# Mutating a nanobody against a Bacteroidota toxin

The target, a toxin from Bacteroidota: MPKYDFLISIKAKEDLQRIWEYTFENWSENQADDYYLSIVNKIEQICDHPFSGIDCDFIRAGYRKAWIKSHVIFYRLASNHTIEIIRILHQKQDVNPDLFL

The starting nanobody, numbered sequentially along the chain: QVQLQESGGGLVQAGGSLRLSCAASGRTSSIYAIGWFRQAPGKEREFVAAVYMGIDVTYNADSVKGRFTISRDNAKNTVSLQMNSLKPEDTAVYYCAAARGRPRDLESYDYWGQGTQVTVSS

Modelled complex:
Amino acid sequence: MPKYDFLISIKAKEDLQRIWEYTFENWSENQADDYYLSIVNKIEQICDHPFSGIDCDFIRAGYRKAWIKSHVIFYRLASNHTIEIIRILHQKQDVNPDLFL
Amino acid sequence: QVQLQESGGGLVQAGGSLRLSCAASGRTSSIYAIGWFRQAPGKEREFVAAVYMGIDVTYNADSVKGRFTISRDNAKNTVSLQMNSLKPEDTAVYYCAAARGRPRDLESYDYWGQGTQVTVSS
């Protein structure tokens, strides 16, 4: 089974940066590292099983989502065996289409 | 498979500066962080600095804070260590390494370069 690569969008990189900073400010450096690394590891799991996420047709056709700890990874399958990570949002955050522009 | 190659080492007088570079090749998309470690003769390898590849977060050992700056150039797949205000105590072989875990932890680093000698004379 061919392995998918991934690309992280500019918005998703900003999401990751904010998550690391928030965790560091509220808990510790070790917890920030562990939390960030758990998200990156989940992205690799998605690359191993690209269809494991749930369809997000209400946002945009082709988008899928998957959970890791308190966050939701929104992604799509792009051409050439590539996963594009669109956003990484807190599970309690209200989701609207503007977050995906 | 990831390959790492250091460059930029050499001899410099105390108070001087050097810039080390680490060129990464192979399957670099699987690397979470790149770090620099150093080892003086008879001593254990110690952490110097690291940077995540996916976010703008860097780490520096207390002994080098304010003097060393790590940066990355994703377009060239390189990570650099700017070393200013060098002291004789900074003399060591400097190793570039790639991690899939916490950047400060030696055990997180699966790929290592061959090392480059830095010698700081008094």

All structures and outcomes here are computed rather than measured, with each mutation's effect inferred from a model's score for the predicted interface.

## 1. What does changing tyrosine 32 to arginine and arginine 100 to valine do?

In the starting nanobody, our first reference, CDR1's Tyr32 rests on target Leu37, Val40 and Glu44 and hydrogen-bonds to Glu44. CDR3's Arg100 forms a salt bridge with that glutamate. The double mutant is far inferior by the score. It cannot be placed reliably, and neither mutation can be blamed alone.

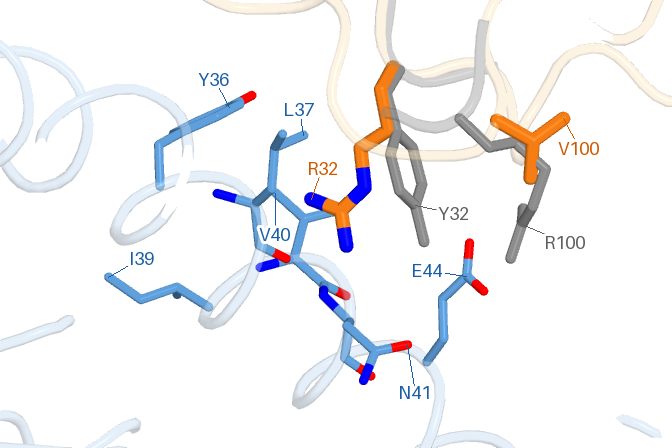
Tyrosine 32 to arginine and arginine 100 to valine, overlaid on the reference pose near target Leu37, Val40 and Glu44, with old side chains gray, new ones orange and target residues blue. Throughout, dashed lines are the polar contacts of just the one model drawn; the text follows the consensus of the predictions, so the two can differ.

## 2. How does isoleucine 55 to threonine fare?

Ile55, in CDR2, nestles against target Leu16, Gln17, Trp20 and Tyr36. Threonine is expected to reduce affinity sharply. No dependable pose emerges, probably because a smaller, polar side chain suits this largely hydrophobic patch poorly.

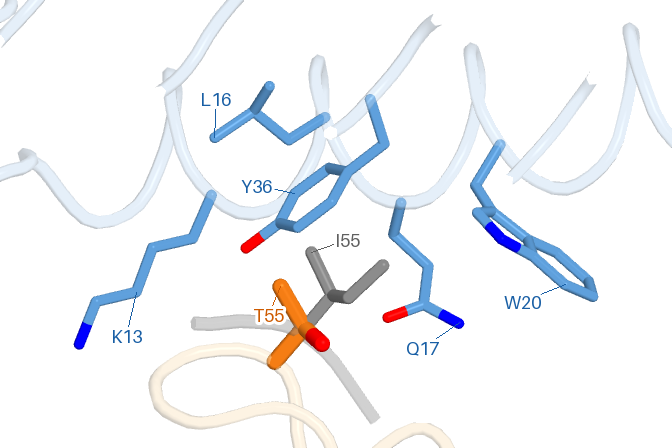
Isoleucine 55 to threonine, overlaid on the reference pose beside target Leu16, Trp20 and Tyr36.

## 3. What follows from arginine 100 to histidine?

This mutation replaces the binder's salt-bridge partner for target Glu44. The score is essentially unchanged. His100 makes no lasting contact, which suggests the bridge is dispensable.

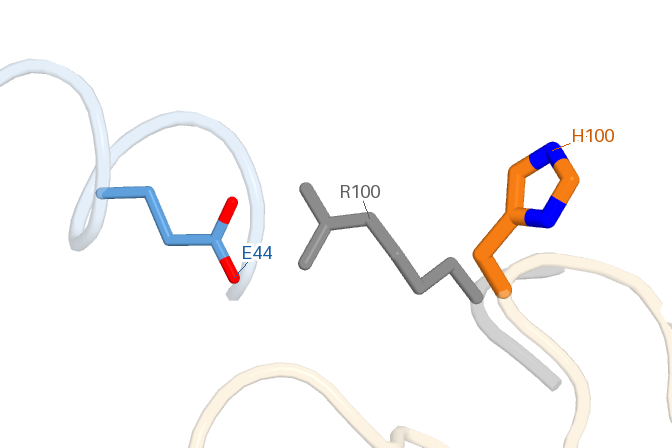
Arginine 100 to histidine, with target Glu44.

## 4. What about tyrosine 59 to asparagine?

CDR2's Tyr59 lies against target Glu29 and Asp33, hydrogen-bonding to the latter. The variant is a much poorer predicted binder. Asn59 hydrogen-bonds to Glu29, but binder Tyr52 leaves target Tyr36, and binder Tyr32 trades Val40 and its Glu44 bond for Trp20 and Asp33. The ring at 59 may help hold the whole nanobody in position.

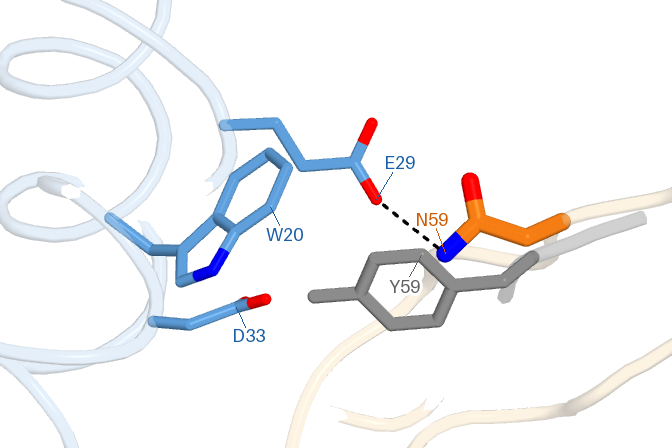
Tyrosine 59 to asparagine, with target Trp20, Glu29 and Asp33.

## 5. Does serine 30 to isoleucine matter?

Ser30, in CDR1, only grazes target Glu44. Isoleucine is superior by the score and enters the reference. It too only grazes Glu44, so the contacts do not explain the gain.

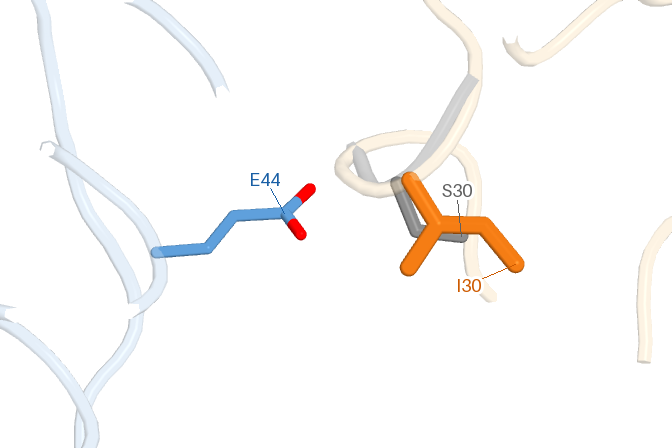
Serine 30 to isoleucine, with target Glu44.

## 6. How does arginine 100 to tryptophan compare?

A large aromatic group replaces the arginine paired with target Glu44. Predicted affinity falls. Trp100 finds no steady partner. Since histidine gave up the same bridge without penalty, tryptophan's bulk or hydrophobicity is the likelier cause.

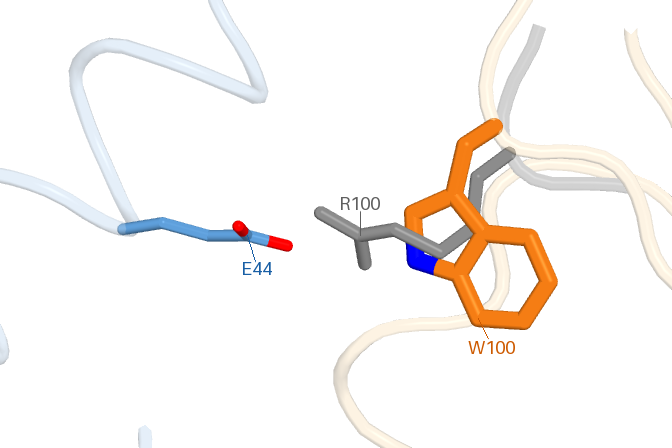
Arginine 100 to tryptophan, with target Glu44.

## 7. What happens with tyrosine 52 to tryptophan?

CDR2's Tyr52 hydrogen-bonds to target Asp33 and leans on Tyr36. Tryptophan gives a better predicted binder, which becomes the reference. Trp52 lacks the hydrogen bond but covers Asp33, Tyr36 and Leu37. Broader packing on this helix apparently outweighs the lost polar contact.

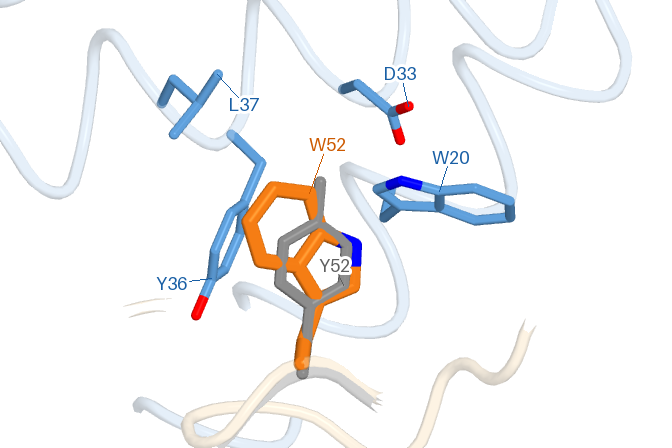
Tyrosine 52 to tryptophan, with target Asp33, Tyr36 and Leu37.

## 8. What is the effect of tyrosine 32 to asparagine?

Binder Tyr32 now hydrogen-bonds to target Asn41 and Glu44 while packing on Leu37, Val40 and Glu44. The variant scores about level with the reference. Asn32 touches only Leu37, so the tyrosine's many contacts seem to add little in this design.

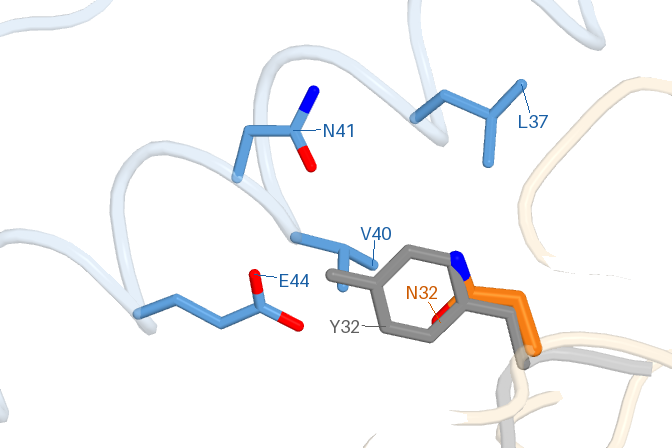
Tyrosine 32 to asparagine, with target Leu37, Val40, Asn41 and Glu44.

## 9. How does tyrosine 59 to glycine turn out?

Binder Tyr59 currently packs against target Trp20, Glu29 and Asp33, with hydrogen bonds to Trp20 and Asp33. Removing its side chain is expected to reduce affinity. Gly59 holds no steady contact, though binder Trp52 gains a hydrogen bond to Asp33. As with asparagine, losing the ring and its hydroxyl is the likely cost.

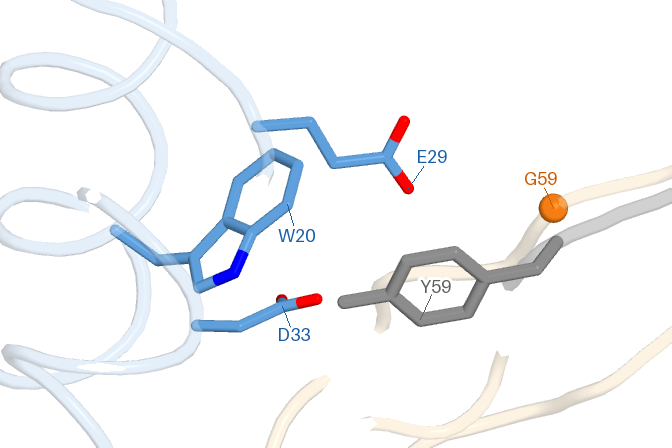
Tyrosine 59 to glycine, with target Trp20, Glu29 and Asp33.

## 10. What if arginine 100 goes to methionine and proline 103 to lysine?

In CDR3, Arg100 pairs with target Glu44, while Pro103 just brushes Asp33. Together the mutations make a far poorer predicted binder. The model finds no trustworthy pose. Losing proline's rigidity could disturb the loop, but the two effects cannot be separated.

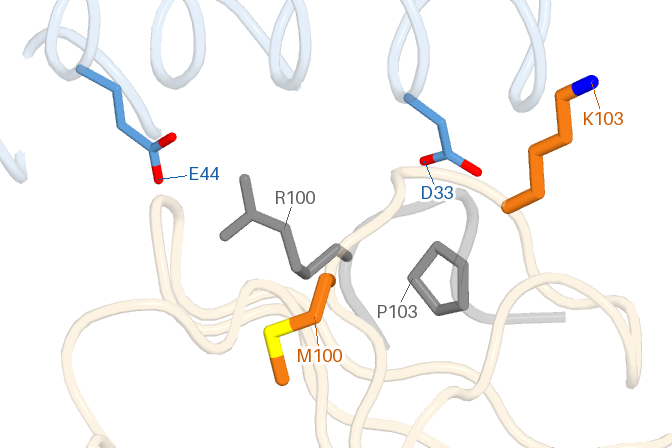
Arginine 100 to methionine and proline 103 to lysine, overlaid on the reference pose near target Glu44 and Asp33.

## 11. Where does glycine 54 to methionine lead?

Gly54, in CDR2, has only marginal contact with target Lys13 and Tyr36. Predicted affinity stays much the same. Met54 reaches the hydrophobic Phe6, Ile8 and Val40, so there is room here, although ordering a flexible side chain may offset the added packing.

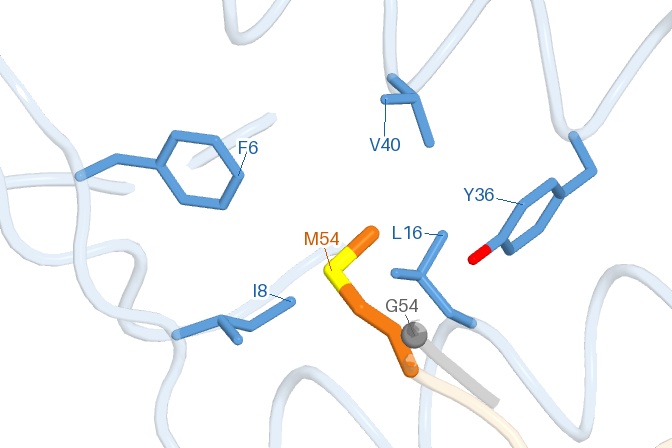
Glycine 54 to methionine, with target Phe6, Ile8 and Val40.

## 12. What comes of tyrosine 32 to glycine with arginine 102 to methionine?

Binder Tyr32 contacts target Leu37, Val40, Asn41 and Glu44. CDR3's Arg102 lies on Asn30 and forms a salt bridge with Asp34. By the score, this pair is markedly inferior. The pose is uncertain. Asparagine's acceptance at 32 casts suspicion on the lost bridge, but glycine could also loosen CDR1.

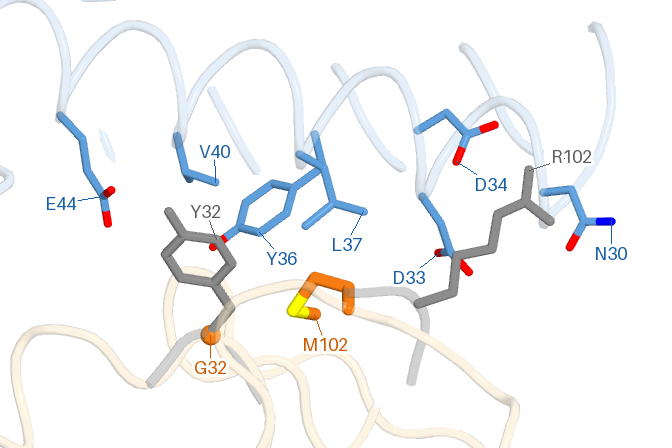
Tyrosine 32 to glycine and arginine 102 to methionine, overlaid on the reference pose near target Asn30, Asp34, Leu37 and Glu44.

## 13. What does proline 103 to tryptophan change?

Binder Pro103 hardly meets target Asp33. A large loss of affinity is predicted for tryptophan. No reliable pose remains. The proline may shape the loop so that its neighbors, Arg102 and Arg104, reach target Asp34 and Glu29, or tryptophan may simply not fit.

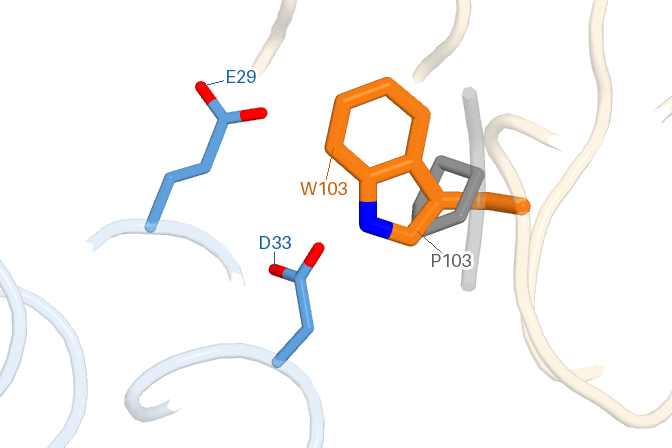
Proline 103 to tryptophan, overlaid on the reference pose near target Glu29 and Asp33.

## 14. How does serine 29 to tyrosine perform?

CDR1's Ser29 skims target Asp5. The variant is a comparable predicted binder. Tyr29 makes no steady contact, but CDR1 rearranges: Arg27 forms a salt bridge with target Asp5, Ile30 meets Ile8 and Ile31 meets Val40, while Tyr32 lets go of Leu37, Val40 and Asn41. These shifts may cancel.

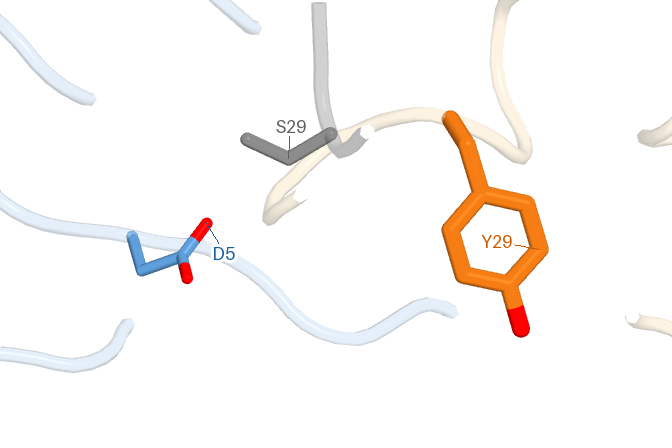
Serine 29 to tyrosine, with target Asp5.

## 15. And aspartate 56 to threonine?

CDR2's Asp56 has a backbone hydrogen bond with target Gln17. The score hardly moves. Thr56 keeps that bond and adds another to Gln17, suggesting that neither the negative charge nor extra hydrogen bonding counts for much here.

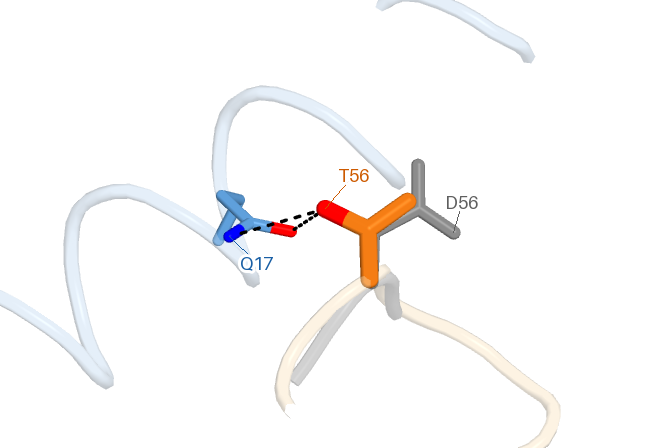
Aspartate 56 to threonine, with target Gln17.

## 16. What do glycine 54 to leucine and aspartate 56 to proline do together?

Binder Gly54 lightly touches target Lys13 and Tyr36, and Asp56 has its backbone bond with Gln17. The pair is expected to enhance affinity and joins the reference. Leu54 packs against Phe6, Ile8 and Leu16, while Pro56 rests on Gln17 without the hydrogen bond. Leucine may fit this hydrophobic patch more snugly than methionine, and proline may stiffen CDR2, but neither is tested alone.

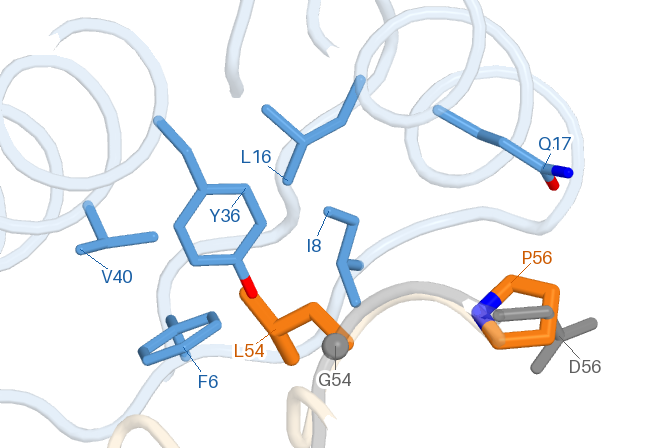
Glycine 54 to leucine and aspartate 56 to proline, with target Phe6, Ile8, Leu16 and Gln17.

## 17. What results from serine 29 to lysine?

Binder Ser29 now sits at the fringe of target Asp5 and Phe6. Lysine leaves predicted affinity about where it was. Lys29 hydrogen-bonds to the backbone of Phe6 while binder Leu54 loses its packing on Phe6, possibly an even trade.

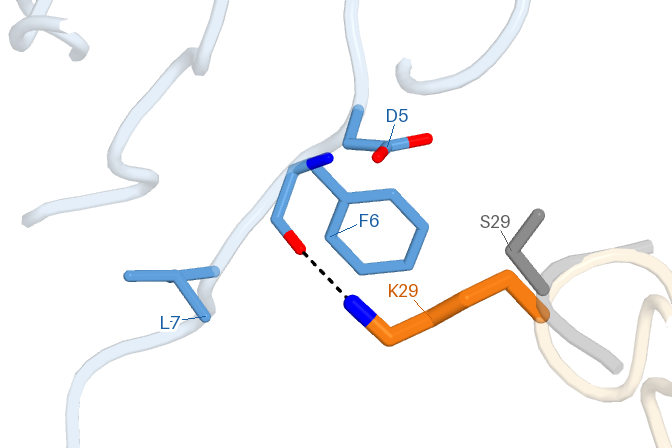
Serine 29 to lysine, with target Asp5, Phe6 and Leu7.

## The final design

The best design is the reference from step 16, carrying serine 30 to isoleucine, tyrosine 52 to tryptophan, glycine 54 to leucine and aspartate 56 to proline. It is far superior to the start by the score, and its interface is predicted with confidence.

Its sequence: QVQLQESGGGLVQAGGSLRLSCAASGRTSIIYAIGWFRQAPGKEREFVAAVWMLIPVTYNADSVKGRFTISRDNAKNTVSLQMNSLKPEDTAVYYCAAARGRPRDLESYDYWGQGTQVTVSS

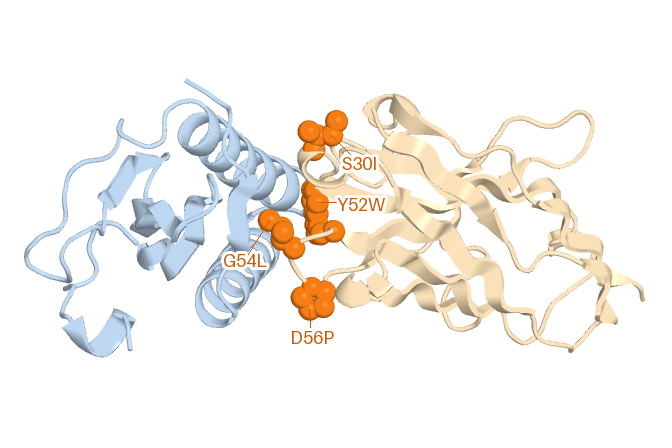
The final complex, with the target pale blue, the binder pale orange and side chains that differ from the start as orange spheres.

## What this target wants from a binder

The predictions favor hydrophobic and aromatic packing from CDR2: isoleucine at 55 against target Leu16, Trp20 and Tyr36, tryptophan at 52 over Asp33, Tyr36 and Leu37, and tyrosine at 59 beside Trp20, Glu29 and Asp33. They also favor leucine at 54, facing Phe6, Ile8 and Leu16, together with proline at 56 on Gln17. In CDR1, isoleucine is preferred to serine at 30, for unclear reasons.

In CDR3, the predictions support keeping Pro103. Arg102 and Arg104 complement the acidic target residues Asp34 and Glu29, although Arg102 is never mutated alone and Arg104 is untested.

Binder positions 29, 32 and 100 accept some substitutions, and added hydrogen bonds at 29 or 56 bring no predicted gain. The predictions argue against threonine at 55, small replacements for Tyr59, and tryptophan at 100 or 103.